The target is the CRISPR type III-B/RAMP module-associated protein Cmr5 from Chloroflexota.

Target sequence: MTEQYTRQQTLQQRRAAHAWACVEQVPASIQKKYGSLVRGLPALVQSDGLGQTLAFLKAKAGGNADKEHMVAYNHIADWVSTELQADGDLLTWLLGRSTADYRRATAEALAYLNWLKRFAEAKGWQEEGQ

Starting nanobody, numbered sequentially along the chain: QVQLQESGGGLVQAGGSLRLSCAASGSIFSSDAMGWYRQAPGKEREFVATIFGLKIAKYADSVKGRFTISRDNAKNTVYLQMNSLKPEDTAVYYCAVGGLLPGDGTIKFEYWGQGTQVTVSS

Computed backbone of the complex, before any changes:
Amino acid sequence: MTEQYTRQQTLQQRRAAHAWACVEQVPASIQKKYGSLVRGLPALVQSDGLGQTLAFLKAKAGGNADKEHMVAYNHIADWVSTELQADGDLLTWLLGRSTADYRRATAEALAYLNWLKRFAEAKGWQEEGQ
Amino acid sequence: QVQLQESGGGLVQAGGSLRLSCAASGSIFSSDAMGWYRQAPGKEREFVATIFGLKIAKYADSVKGRFTISRDNAKNTVYLQMNSLKPEDTAVYYCAVGGLLPGDGTIKFEYWGQGTQVTVSS
């Protein structure tokens, strides 16, 4: 008898599942750089805010979709945009949002980033000297 | 419970294109995986593509570069754009929904559609 999967998951389980799927797709050539980057992103969000952090990631990527900064941006944006039903680019979307939307986006980004950091740590992804 | 209805299959000549759609009803979370599998006569069901969230997609090597998976969360619908079709793509295409299992990181697809036939003539 085939048991039917019930799709009842906690929000934390859904964050973890999305983060794991994303981490599994990080190309080998940038895994150490990605790991070092995401380990520092929660603190950067807390110190500078989500909008400044997203702008930093885009600026450092310099239009290069394969750079770890853009890969991390896309992972954060996919989760946060899914949960907040944001259309288009997340950074642009945030510029016109209420304080409540901005706070909700920040809370989701931090909770999600904690999973990215944990999974990068579990895989041993860090640059030499970290 | 989730119910899945595929559409968009049909007969097409080699080199042609088709767009498959799969509408999901019932409870579905935006973070759930949606995917496409296919089965040719006498063969085992094989993976074609999956999507998590809005843009996190994975493809079988045999379709990479030709097929594109996407989803529209407002319509609870996943799409498979199939370009440059080959006779080898002939199969029944199944839509699936599932999630990552805690602790092992694999996708378990628990809900499946009834399938839509794609036939590519030479």
């Amino acid at each position: 008898m085939t048991e039917q999967y019930t799709r009842q998951q906690t929000l934390q389980q859904r964050r973890a599942a999305h983060a794991w799927a994303c981490v599994e797709q990080v190309p080998a050539s940038i895994q150490k750089k990605y790991g070092s980057l995401v380990r520092g992103l929660p603190a950067l969000v807390q110190s500078d805010g989500l909008g400044q952090t997203l702008a930093f990631l885009k600026a450092k990527a310099g239009g290069n979709a394969d750079k770890e900064h853009m890969v991390a941006y896309n992972h954060i944006a996919d989760w946060v945009s899914t949960e907040l039903q944001a259309d288009g680019d997340l950074l642009t979307w945030l510029l016109g949002r209420s304080t409540a939307d901005y706070r909700r986006a920040t809370a989701e980004a931090l909770a999600y980033l904690n999973w990215l950091k944990r999974f990068a740590e579990a895989k041993g992804w860090q640059e030499e000297g970290q | 419970q989730v119910q899945l209805q595929e559409s968009g299959g049909g007969l097409v000549q080699a080199g042609g294109s088709l767009r498959l759609s799969c509408a999901a009803s019932g409870s579905i979370f935006s973070s759930d995986a949606m995917g496409w599998y296919r089965q040719a006569p006498g063969k085992e069901r094989e993976f074609v593509a999956t999507i998590f969230g809005l843009k996190i997609a994975k493809y079988a090597d045999s379709v990479k570069g030709r097929f594109t998976i996407s989803r529209d969360n407002a319509k609870n619908t996943v799409y498979l754009q199939m370009n440059s079709l080959k006779p080898e793509d002939t199969a029944v295409y199944y839509c699936a929904v599932g999630g990552l299992l805690p602790g092992d990181g694999t996708i378990k697809f628990e809900y499946w559609g009834q399938g839509t036939q794609v036939t590519v003539s030479s």

All structures and binding outcomes here come from computation, and none is an experimental measurement.

## Variant 1: G53L+V97Y

G53L+V97Y is expected to hurt. In the parent, CDR2 residue G53 just grazes target H18, D78 and T82, while V97 in CDR3 makes no lasting contact. With both enlarged, the nanobody has no reliable modelled placement. Leucine may crowd the target helices, but either swap could be responsible.

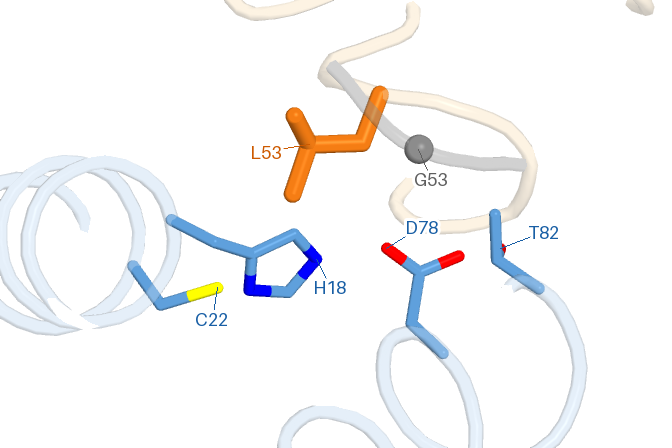
G53L near target H18, C22, D78 and T82, with the old side chain gray, the new one orange and target residues blue. In every panel, a dashed line is a polar contact in that particular model; the discussion ignores those that don't recur across predictions.

## Variant 2: L54Y

Predicted affinity falls with L54Y. The parent's L54, in CDR2, hydrogen-bonds to target D78 through its backbone. Tyrosine could in principle keep that bond, yet no dependable complex emerges. Its rigid ring may be hard to accommodate here.

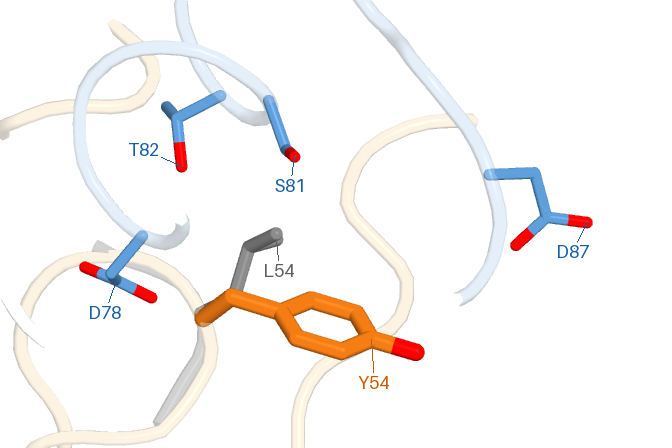
L54Y beside target D78, S81, T82 and D87.

## Variant 3: I28W+D32F

For the CDR1 pair I28W+D32F, the predicted effect is negative. Binder I28 only brushes target R7, whereas D32 forms a salt bridge with it. The variant's binding geometry is uncertain. Losing the charge pair is a plausible cause, though the bulky tryptophan could also contribute.

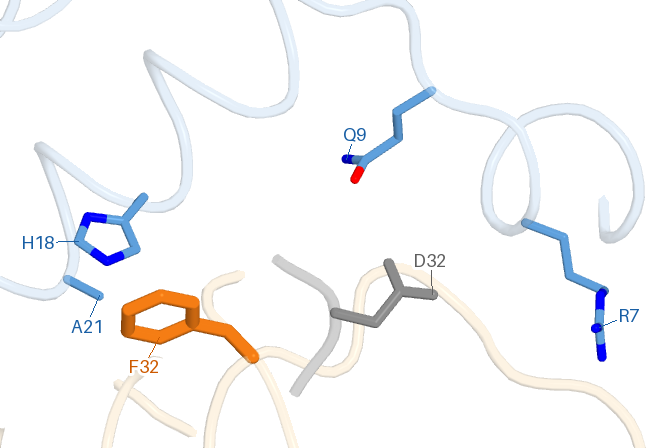
D32F with target R7, Q9, H18 and A21.

## Variant 4: G53F

G53F alone is expected to hurt. A large ring replaces the glycine lying close to target H18, D78 and T82, and the complex can no longer be modelled with confidence. Glycine probably lets CDR2 approach the helices closely, or permits a backbone turn that other residues resist.

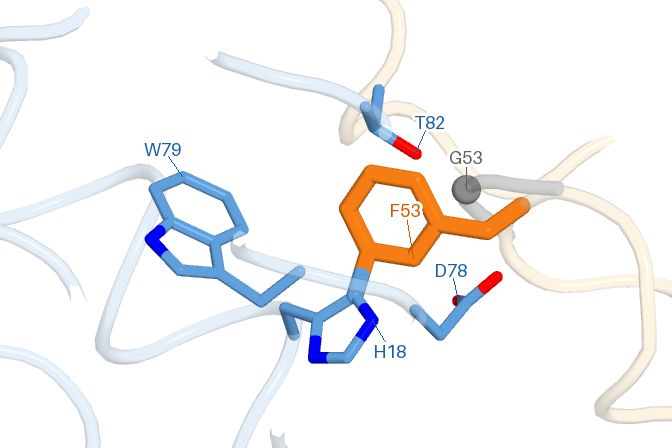
G53F among target H18, D78, W79 and T82.

## Variant 5: F52T+A57L

With F52T+A57L, both in CDR2, predicted affinity falls. The parent's F52 rests against target A21, and A57 has only a glancing contact with target Q25. The variant finds no convincing placement. Threonine would cover much less of the helix than a phenyl ring does, but the swaps cannot be judged separately here.

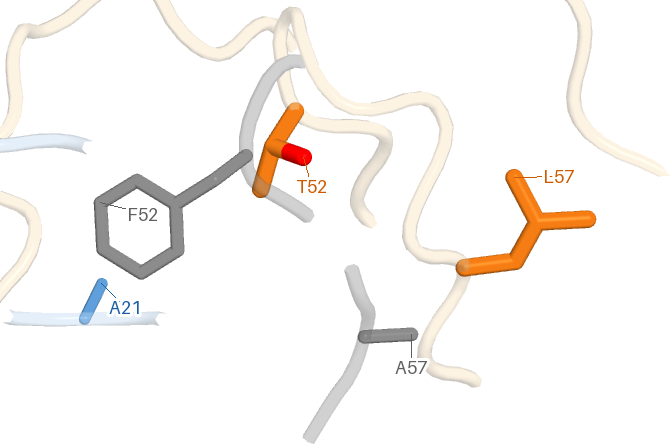
F52T+A57L with target A21.

## Variant 6: L100N

L100N raises predicted affinity sharply and becomes the parent. In CDR3, the leucine lay against target A17; the asparagine instead meets target Q13, a polar neighbor suited to its amide.

The nanobody also shifts. Its S30 trades packing against target T82 for a hydrogen bond to that residue's backbone and a contact with Q85, and its K58 gains a salt bridge with target E24. The benefit may owe more to this reseating than to the asparagine's own contact.

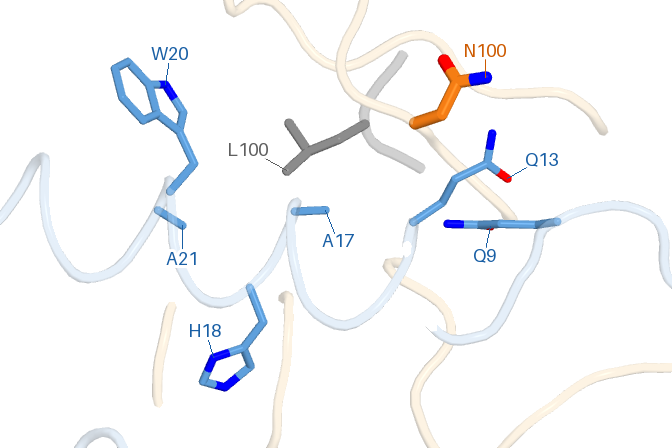
L100N near target Q13, A17, H18 and W20.

## Variant 7: F52L

The predicted effect of F52L is strongly negative. In the current parent, F52 spans target A17, H18 and A21, while leucine reaches only A21. The nanobody moves, losing the S30 contacts with target T82 and Q85 and the bridge from K58 to target E24. Small alanines leave a shallow surface that suits a broad ring, so hydrophobicity alone seems insufficient.

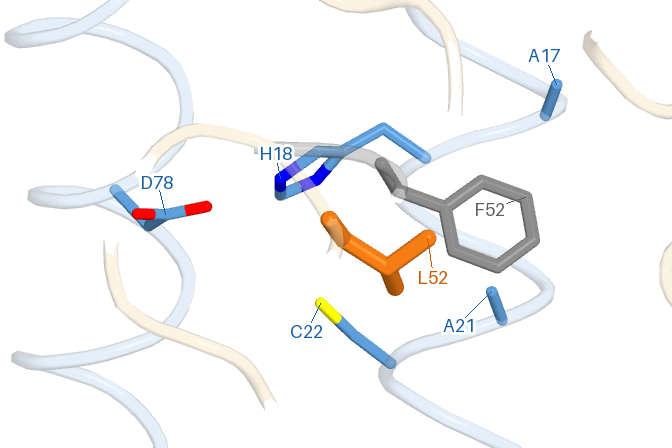
F52L against target A17, H18 and A21.

## Variant 8: F29L+G105P

F29L+G105P is expected to hurt. F29 in CDR1 lies against target R7 and R14, as aromatic rings often do with arginines, but leucine keeps only R7. In CDR3, proline loses the faint contact between G105 and target W20.

As the nanobody shifts, D32 gains a salt bridge to target R14 and L54 meets target S81, but N100 and L101 lose target Q13 and W20, respectively. Either the missing ring or a stiffer CDR3 could explain the decline.

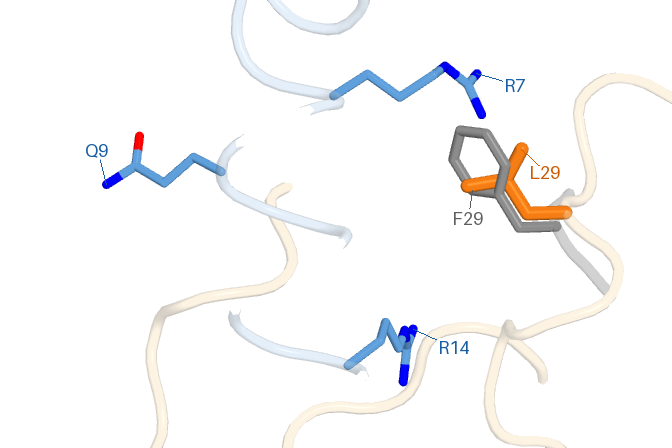
F29L with target R7, Q9 and R14.

## Variant 9: I56V

Predicted affinity falls steeply with I56V. This CDR2 isoleucine nestles against target A21, C22 and D78, bridging two helical stretches. Valine is just one carbon smaller, yet it leaves no trustworthy model of the complex. The site appears to need isoleucine's full reach.

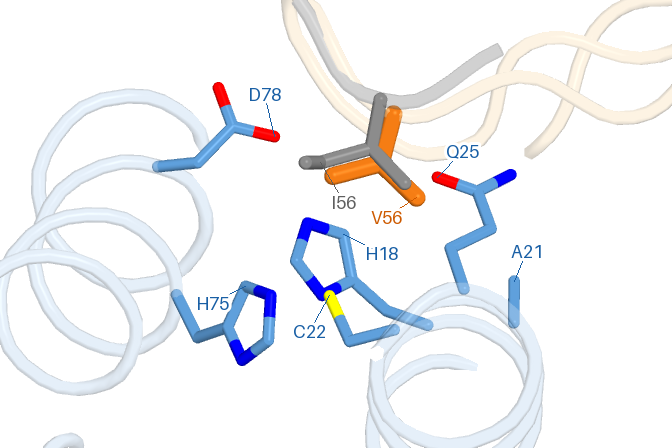
I56V near target A21, C22, H75 and D78.

## Variant 10: S30P

S30P is expected to help and is carried forward alongside L100N. The CDR1 serine hydrogen-bonded to the backbone of target T82 and touched Q85. Proline gives up the bond and sits against both residues, while binder N100 loses its contact with target Q13. A snug ring that also steadies CDR1 may be worth more than the hydrogen bond.

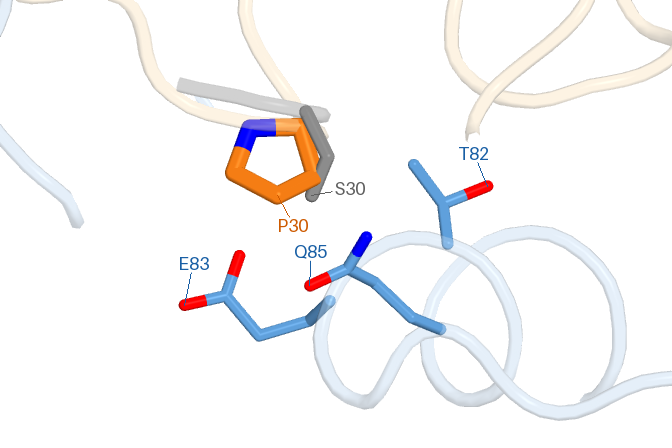
S30P beside target T82, E83 and Q85.

## Variant 11: G98I

G98I leaves predicted affinity essentially unchanged, so the parent stays. The CDR3 glycine skims target Q9, and isoleucine finds no consistent partner. The nanobody shifts, with its I56 exchanging target A21 for H18. The added bulk seems tolerated but unused.

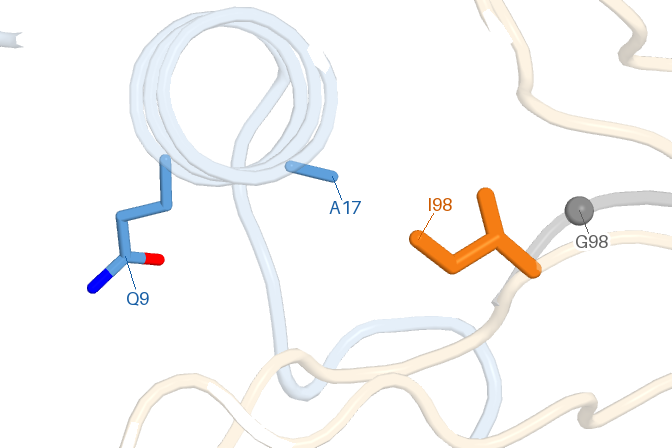
G98I with target Q9 and A17.

## Variant 12: I107L

The predicted effect of I107L is neutral, and the swap is not kept. Both isomers make only marginal contact from CDR3 to target A17, which may be why their branching matters little. Binder N100 regains target Q13 without any evident benefit.

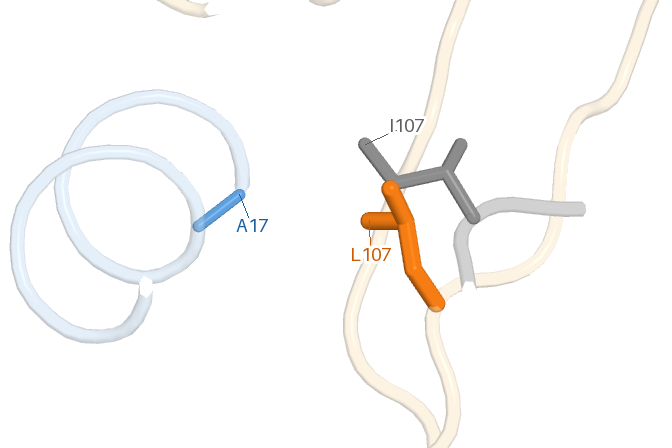
I107L near target A17.

## Variant 13: S31W

S31W is expected to hurt badly. In CDR1, S31 hydrogen-bonds to target R14 and E83 while tucked against W79. With tryptophan, no credible binding arrangement is found. The indole probably cannot fit where the small hydroxyl links these charged side chains.

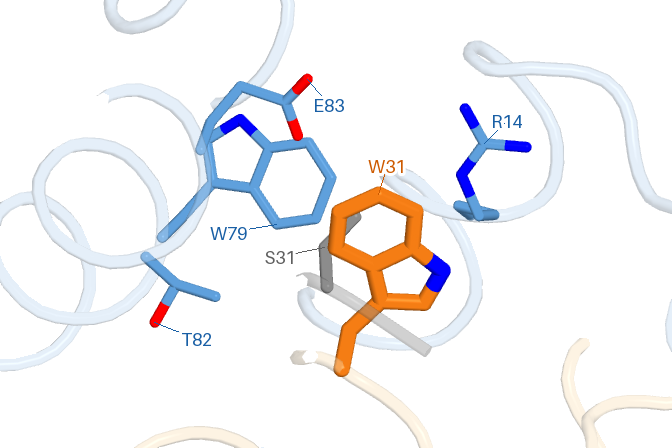
S31W among target R14, W79, T82 and E83.

## Variant 14: L54F+G99S

Predicted affinity falls for L54F+G99S. Phenylalanine keeps position 54's backbone hydrogen bonds to target D78 and T82 and adds packing against S81 and T82. In CDR3, serine retains the backbone bond from G99 to target Q9. Binder I56 moves from target A21 to H18, but that also happened harmlessly with G98I. The contacts do not explain the loss, and neither swap is isolated.

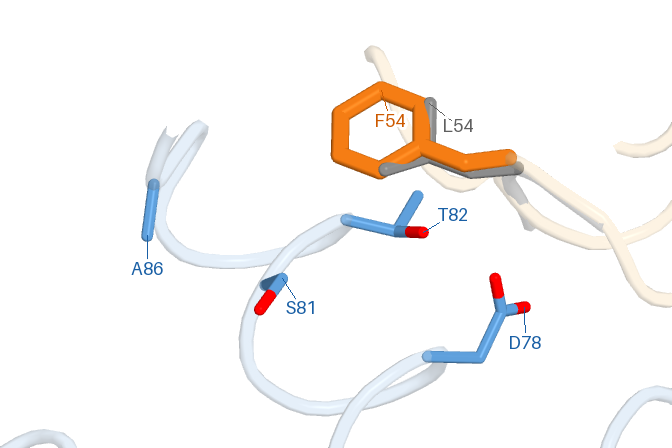
L54F beside target D78, S81, T82 and A86.

## Variant 15: L54R+A57I

L54R+A57I has a positive predicted effect, and both swaps join the parent. Arginine keeps the backbone bond to target D78 and loses the one to T82. It also lies along target S81 and hydrogen-bonds to the backbones of S81 and A86, where a helix gives way to a loop. Exposed carbonyls at a helix end are natural partners for its guanidinium group.

I57 preserves alanine's backbone bond to target Q25. CDR3 also engages more closely: L101 reaches target F119, the G105 backbone bonds to target W20, and I107 settles against target A17. Arginine has the more visible role, but the credit belongs to the pair.

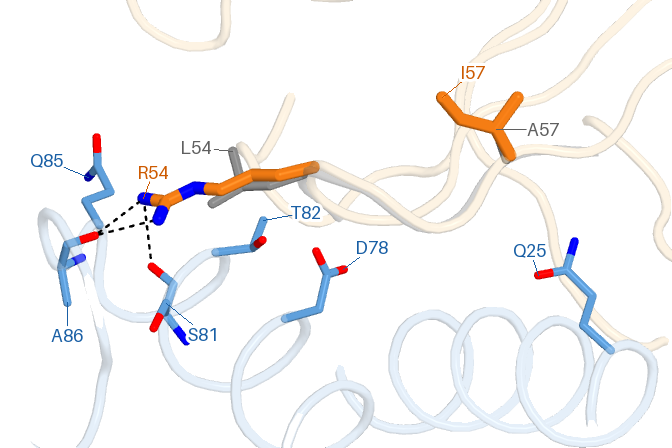
L54R+A57I with target Q25, D78, S81 and A86.

## Variant 16: S31M

With S31M, predicted affinity falls sharply. Methionine cannot reproduce serine's hydrogen bonds to target R14 and E83, and the placement of the nanobody becomes unreliable. Since a flexible chain fares as poorly as tryptophan, the spot beside target W79 probably needs something small and polar.

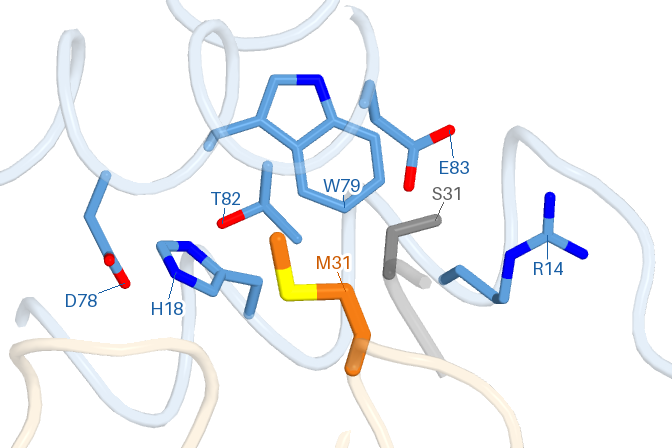
S31M near target R14, H18, W79 and E83.

## Variant 17: G53D

The predicted effect of G53D is strongly negative. Glycine's light contacts with target H18, D78 and T82 give way to a complex with no well-defined geometry. Repulsion from target D78 may contribute, but uncharged phenylalanine is also disfavored here, so limited space or a need for glycine's flexibility is the more general explanation.

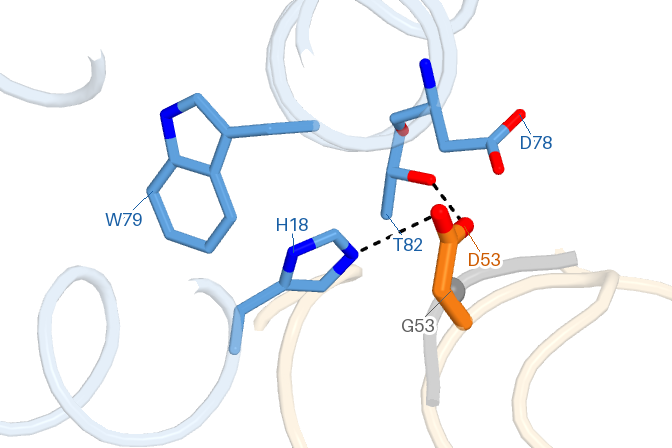
G53D among target H18, D78, W79 and T82.

## The resulting design

The best design carries S30P+L54R+A57I+L100N. Its predicted binding is far better than that of the starting nanobody, and its interface is modelled with confidence.

Final sequence: QVQLQESGGGLVQAGGSLRLSCAASGSIFPSDAMGWYRQAPGKEREFVATIFGRKIIKYADSVKGRFTISRDNAKNTVYLQMNSLKPEDTAVYYCAVGGNLPGDGTIKFEYWGQGTQVTVSS

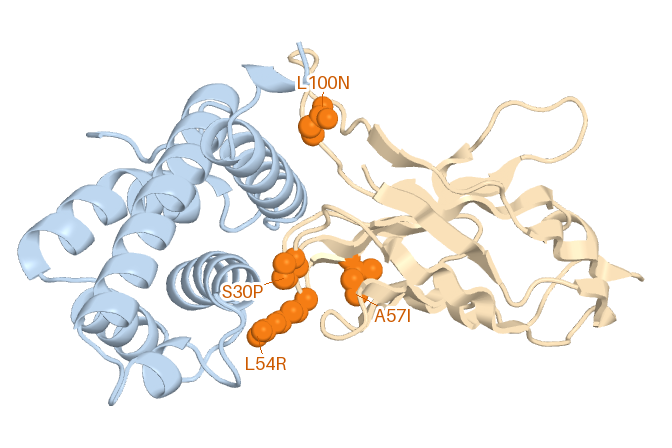
The whole final complex, with the target pale blue, the binder pale orange and side chains that differ from the start shown as orange spheres.

## What the target wants

The predictions favor a close fit of CDR2 against the target's helices. That means a broad aromatic at binder position 52 over target A17, H18 and A21, glycine at 53, and isoleucine at 56 against target A21, C22 and D78. Backbone bonds to target D78 and Q25 and a salt bridge from K58 to target E24 support this core. Arginine at 54, reaching the target backbone at S81 and A86, is favored together with isoleucine at 57.

In CDR1, the models favor proline at 30 near target Q85 and a small hydrogen-bonding serine at 31 between target R14 and E83. F29 and D32, beside the target's arginines, look worth keeping, although each was changed only as part of a pair. In CDR3, asparagine is preferred to leucine at 100, near target Q13, while L101 covers target W20 and F119.

The predictions argue against adding a side chain at 53, enlarging 31, or trimming 52 or 56. Aromatics at 54 also look unpromising, and the hydrophobic swaps tried at 98 and 107 bring no expected gain.